User: How does this nanobody sit on its target, a TetR-like C-terminal domain-containing protein from Mesorhizobium?

Target: AGKPAIYRWWPSKAALLLEVYQRQKRVEVPDTGRLEEDLVGFLKNLFTHWRETSSGSVFRSLIAEAQSDETAAAALADYSLGRRSHTGQIIERAKARGEIPAGVDSAVVADLIASFAWRHLLTNRLDEDEAAIGKAVNYVMRGIAAPAP

Starting nanobody: EVQLVESGGGLVQPGGSLRLSCAASGVTFSTLATGWFRQAPGKGREFVATHQSILGRERTNYADSVKGRFTISRDNAGNSVYLQMNSLRAEDTAVYYCLFLMVDLTPGVRFIDYWGQGTQVTVSS

Predicted complex (target, then binder):
């Protein structure tokens, strides 16, 4: 049997999956005033959200669909840029309060954090413990921290 | 089990108006899109209108033959969909069917279309 007729009015399965994903509860982002704690908390909340709701399965399927449909890939790319900017604002706040050097590229740091998360999602390792998350964040922090006096 | 019930059809004069309603019950899945299709005697089922949300933005699409005359809408809860039909013409005579496109997330991701039983619209002098 062919696809239902209504699918002809949607650009891709990925667009439908993204809509489902965006309707779900947003992940809380901690604002403790300390970047390392905020990033650890964010990753813990994201992994918990992906593991304990349908959102992980939905987002994994969305990424898969985007690999074979150019319109879907463009929609995912646009969505990902928005999330990169949002995470970058967390890092920008840390720069503004003097916690890390002003020259740190917030977009690159955001990409590193997202890459760690996506890899765990795509390999079904969302039960990672806090110590491992802490190590990953600590390695990023050591790379962007202000030089010792 | 998901069930869709259309209502609001009937006999109307050319130039008149009707408002169709479709109520969904037994909804256990998320609704991604809704639509209206119609089938005139001796013809296949044809697209009339859709209402959908993509990336948080509402989108509506209409068949060329009904643009400017028909308006699709949904209630806030998303369990009912409506078709306001204005300036009706004889060629709009058909059985009108609603469609809900839903997603089942248990397990994996599965898209499912549900169709209503249909409601007759007759446009005649």
């Amino acid at each position: 049997a062919g696809k239902p007729a209504i699918y002809r009015w949607w650009p891709s399965k990925a667009a439908l999956l993204l809509e489902v994903y965006q309707r779900q509860k947003r992940v809380e982002v901690p604002d403790t005033g300390r970047l390392e704690e905020d990033l650890v908390g964010f990753l813990k909340n994201l992994f918990t959200h992906w593991r304990e709701t349908s959102s992980g399965s939905v987002f994994r399927s969305l990424i898969a669909e985007a690999q074979s449909d150019e319109t879907a890939a463009a929609a995912l790319a646009d969505y990902s840029l928005g999330r990169r900017s949002h995470t970058g604002q967390i890092i920008e706040r840390a720069k503004a309060r003097g916690e890390i050097p002003a020259g740190v590229d917030s977009a690159v740091v955001a990409d590193l954090i997202a890459s760690f998360a996506w890899r765990h999602l795509l390999t079904n390792r969302l039960d990672e413990d806090e110590a491992a998350i802490g190590k990953a964040v600590n390695y990023v922090m050591r790379g962007i921290a202000a030089p010792a006096p | 089990e998901v069930q869709l019930v259309e209502s609001g059809g009937g006999l109307v004069q050319p130039g008149g108006s009707l408002r169709l309603s479709c109520a969904a019950s037994g909804v256990t899945f998320s609704t991604l899109a809704t639509g209206w299709f119609r089938q005139a005697p001796g013809k296949g089922r044809e697209f009339v209108a859709t209402h959908q949300s993509i990336l948080g933005r509402e989108r509506t699409n209409y068949a060329d033959s009904v643009k400017g005359r028909f308006t699709i809408s949904r209630d806030n809860a998303g369990n009912s969909v409506y078709l306001q039909m204005n300036s009706l013409r004889a060629e709009d005579t058909a059985v009108y069917y609603c469609l809900f496109l839903m997603v089942d997330l248990t397990p994996g991701v599965r898209f499912i279309d549900y169709w209503g039983q249909g409601t007759q619209v007759t446009v005649s002098s």

Advisor: CDR3 covers a hydrophobic patch around target L16, L17 and V20, CDR2 lies along target W10 to E19, and CDR1 reaches target W10 and R23. Numbering is sequential along each chain, not by an antibody scheme. All structures and outcomes here are computed, with no experimental confirmation.

User: What happens to binding with F111V, in CDR3?

Advisor: It is predicted to go down. F111 nestles among target Y7, K13, L16 and L17. Valine probably underfills that space, and the variant has no reliable pose.

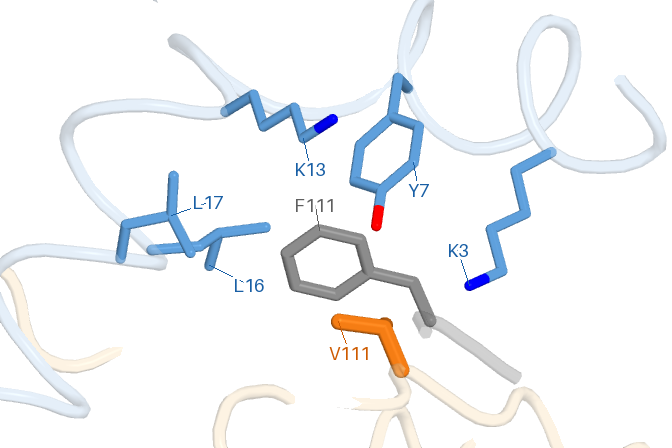
F111V, old side chain gray and new orange, with target K3, Y7, K13, L16 and L17 in blue. In every panel, a dashed line is a polar contact in that particular model; only those that persist from model to model count as bonds in the text.

User: Tag S53T in CDR2 plus F111K: better, worse or tie?

Advisor: Worse, as modelled. S53 only grazes target E19 and R23, while lysine replaces a well-surrounded ring with a charge near target K13. That may be the problem, but placement is uncertain.

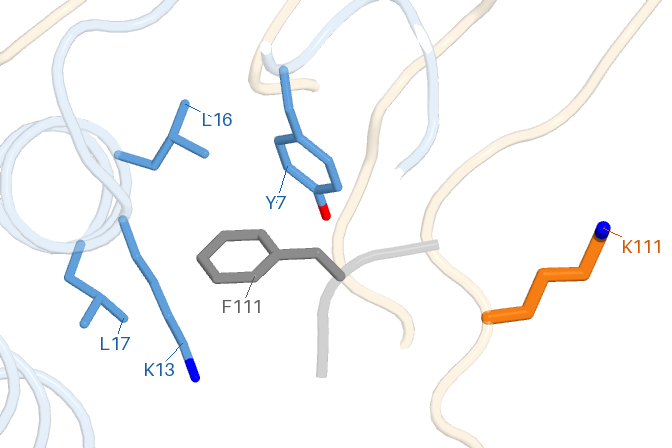
F111K laid onto the earlier pose, beside target Y7, K13, L16 and L17.

User: After G108D and V109N in CDR3, how well does it bind?

Advisor: Less well, the prediction suggests. G108 skims target S57, and V109 touches target L17 and V58. No clear pose emerges; polar groups plausibly suit that greasy surface poorly.

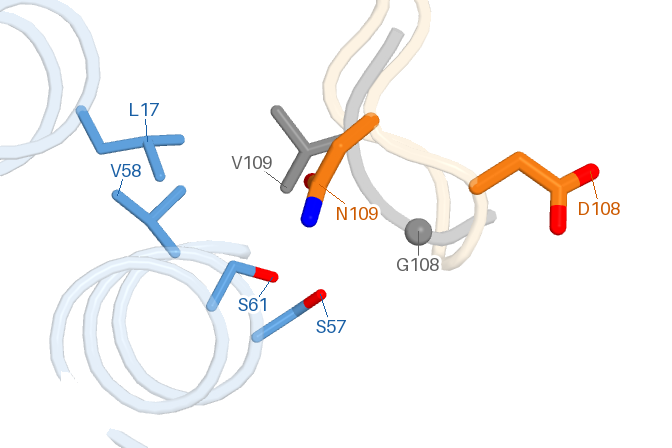
V109N and G108D laid onto the earlier pose, with target L17, S57, V58 and S61.

User: What happens with L101S and F111L, both in CDR3?

Advisor: Predicted binding drops, and the pose is unresolved. L101 contacts target I6, W10 and L16, sharing the last with F111. Shrinking both probably hollows out the interface.

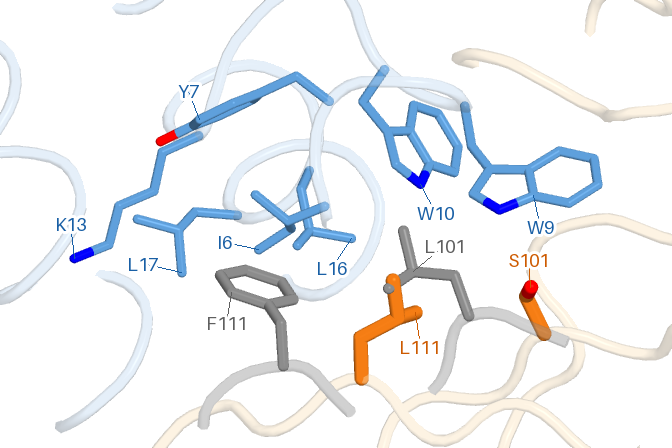
F111L and L101S, with target residues including I6, Y7, W10 and L16.

User: Better, worse or tie for G35T in CDR1 with L101R?

Advisor: Worse in the prediction, with no dependable placement. G35 has no consistent target contact, so I suspect arginine's charge in leucine's hydrophobic site, though neither substitution is isolated.

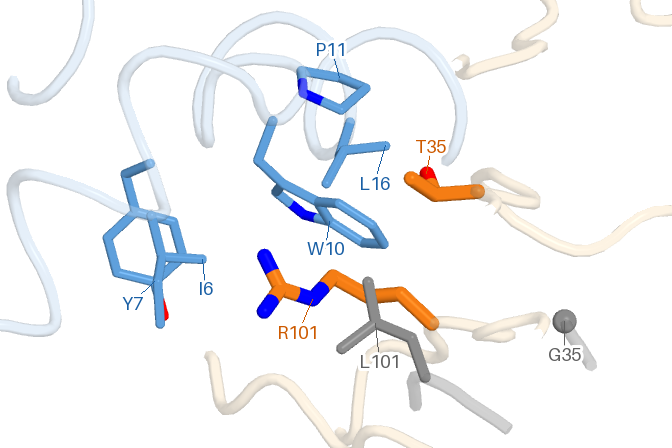
L101R and G35T, with target I6, Y7, W10, P11 and L16.

User: How well does it bind after T34M in CDR1 and Q52Y in CDR2?

Advisor: Far better, by prediction, and this becomes the parent sequence. M34 brushes target W10, where T34 had no stable contact. Position 52 shifts from target W10 to P11, and binder I54 gains target E19. Aromatic rings stack well on proline, but either substitution could be responsible.

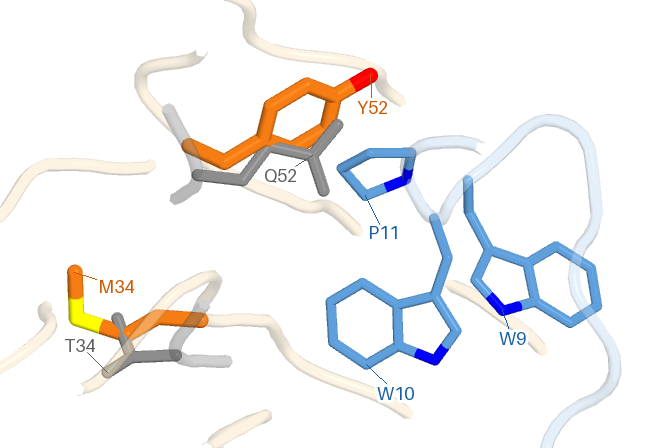
Q52Y and T34M, with target W9, W10 and P11.

User: What does S53R do to binding?

Advisor: It is expected to go up, so R53 joins the parent sequence. Like serine, arginine only grazes target E19 and R23. Binder L55 gains contact with target A15 and E19, suggesting an indirect effect.

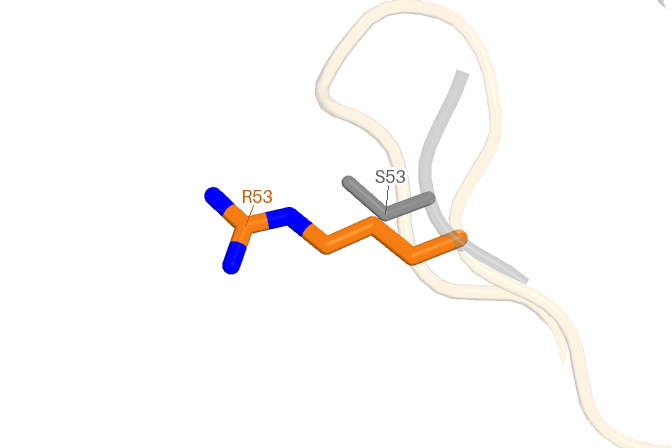
S53R, with no target residue close enough to draw.

User: How would you tag T50I in CDR2 with L101F?

Advisor: Far worse, as predicted. Position 50 keeps target W9 but loses W10. F101 adds target I6 and Y7 to leucine's W10 and L16. Despite other new contacts nearby, binder Y52 and I54 lose target P11, and I54 also loses A15. The added bulk may displace CDR2.

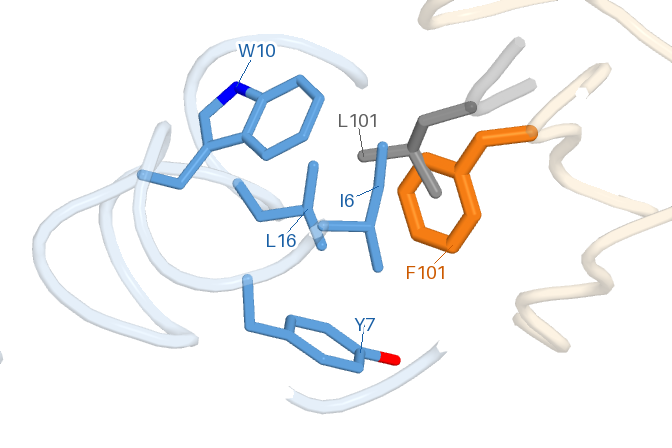
L101F, with target I6, Y7, W10 and L16.

User: After M34Q and Y52R, how well does it bind?

Advisor: Much less well, according to the prediction, which finds no settled pose. The tyrosine against target P11 and the methionine near target W10 both become more polar, probably spoiling the fit to those rings.

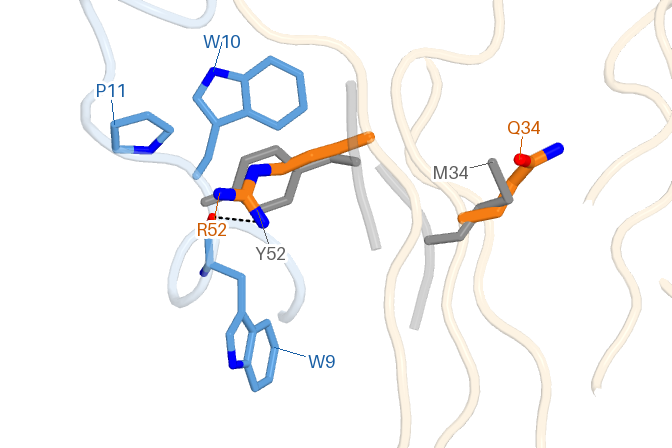
Y52R and M34Q, with target W9, W10 and P11.

User: What happens with T31I in CDR1 and P107G in CDR3?

Advisor: Predicted binding rises, and both enter the parent sequence. Position 31 keeps its backbone hydrogen bond to target R23, and position 107 has no lasting contact either way. The contacts don't explain the gain.

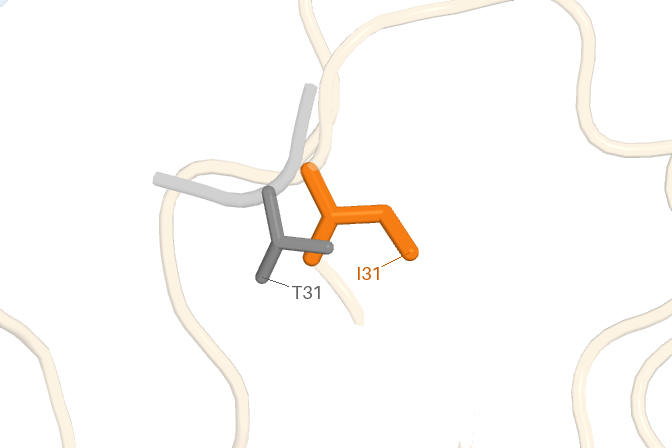
T31I, with no target residue near enough to show.

User: Better, worse or tie for R53H and L55S in CDR2?

Advisor: Worse, as computed. Position 53 still skims target E19 and R23. S55 keeps the backbone hydrogen bond to E19 but loses leucine's packing against target A15, L18 and E19, the likely cost. Binder D113 also loses a hydrogen bond to target W10 while gaining contact with I6.

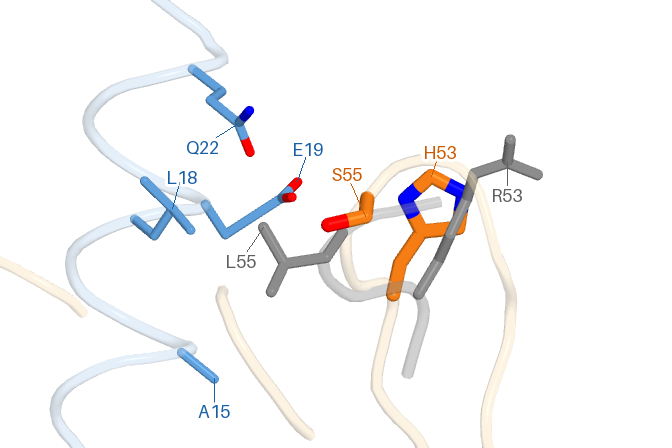
L55S and R53H, with target A15, L18, E19 and Q22.

User: How well does it bind after D113F in CDR3?

Advisor: It is predicted to bind less well. In the parent sequence, D113 touches target A5 and hydrogen-bonds to W10 and the backbones of K3 and I6. Phenylalanine merely leans on W10, and binder F37 shifts from target W9 to W10. That packing apparently cannot replace the hydrogen bonds.

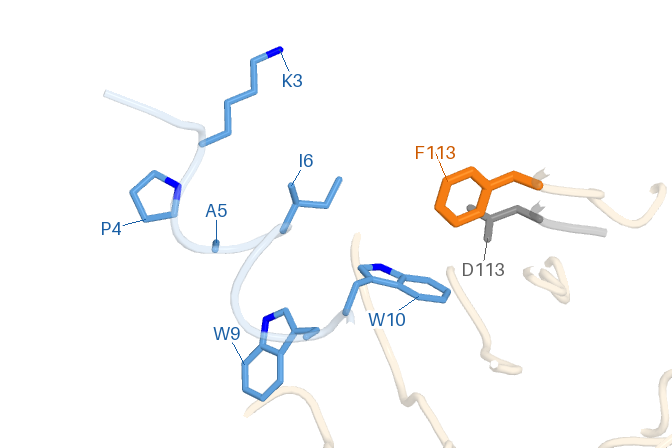
D113F, with target residues including K3, A5, I6 and W10.

User: What happens with I54W in CDR2 and I112K in CDR3?

Advisor: Modelled binding falls sharply. W54 keeps target P11 and A15 but loses L16 and E19, while K112 lets go of target G2 and K3. Binder L99 and L101 gain target I6, but L55 loses target A15, L18 and its E19 hydrogen bond. Tryptophan may crowd its neighbor off the helix.

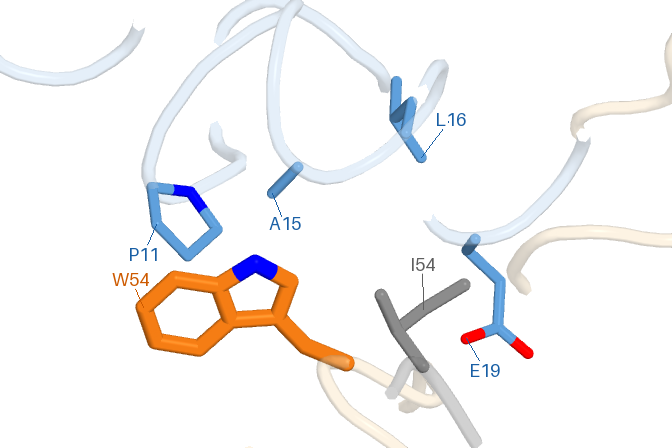
I54W, with target P11, A15, L16 and E19.

User: Which tag fits I54Y with L55I?

Advisor: Worse, by prediction. Y54 retains only target A15, I55 keeps only the backbone bond to target E19, and binder V103 loses target V20. Shape seems to matter here as well as hydrophobicity.

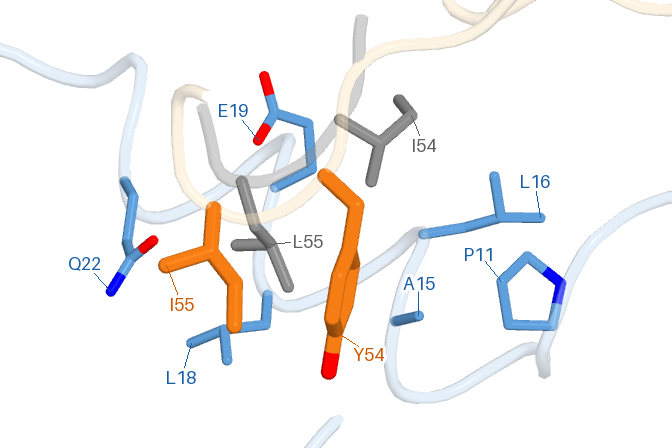
L55I and I54Y, with target residues including P11, A15, L18 and E19.

User: After T50M, plus L105F in CDR3, how well does it bind?

Advisor: Far less well, as modelled. T50 rests against target W10, and L105 against target V20 and S54. Larger side chains may not fit, though without a trustworthy pose the cause stays open.

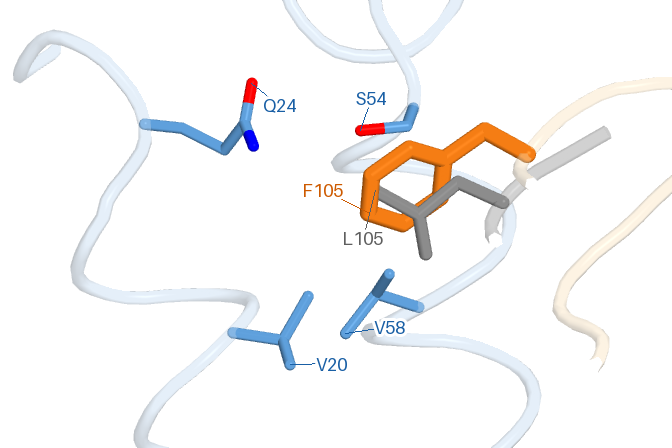
L105F, with target V20, Q24, S54 and V58.

User: What happens with L101D and V109Q?

Advisor: Predicted binding drops steeply, with no convincing placement. L101 covers target W10 and L16, and V109 meets target L17, S57 and V58. Burying a carboxylate and an amide there is probably costly.

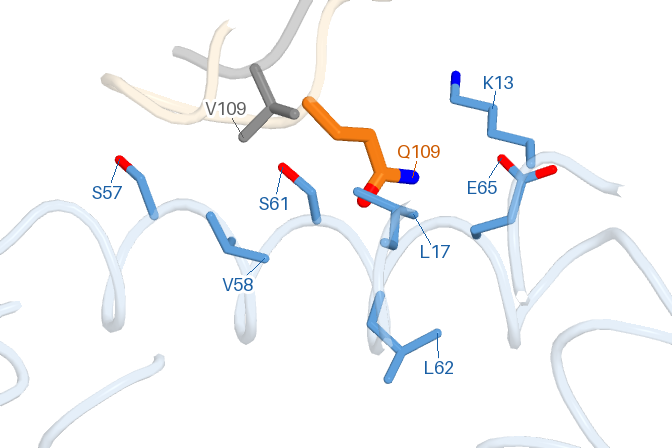
V109Q laid onto the earlier pose, with target residues including L17, S57 and V58.

User: Which design comes out best?

Advisor: The one carrying T31I, T34M, Q52Y, S53R and P107G. It is predicted to bind far better than the start, with moderate confidence in its interface.

Final nanobody: EVQLVESGGGLVQPGGSLRLSCAASGVTFSILAMGWFRQAPGKGREFVATHYRILGRERTNYADSVKGRFTISRDNAGNSVYLQMNSLRAEDTAVYYCLFLMVDLTGGVRFIDYWGQGTQVTVSS

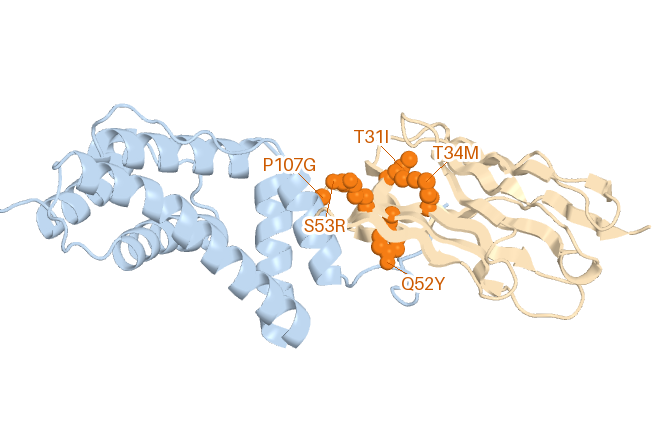
The final complex, target pale blue and binder pale orange, with side chains that differ from the start as orange spheres.

User: What does this target want from a binder?

Advisor: The predictions favor closely fitted hydrophobic side chains over target W10, L16, L17, V20 and V58, supplied by binder L101, V103, L105, V109 and the aromatic F111. In CDR2, they favor tyrosine at 52 against target P11, arginine at 53, and isoleucine at 54 and leucine at 55 along the target helix. At 113, they favor aspartate, hydrogen-bonded to the target's N-terminal loop.

They disfavor polar or charged replacements at 101 and 109, smaller or charged ones at 111, and phenylalanine at 113. Extra bulk at 50, 54, 101 or 105 also fares poorly. Only positions 53, 111 and 113 are changed alone, so the other preferences are inferred from paired substitutions and contacts.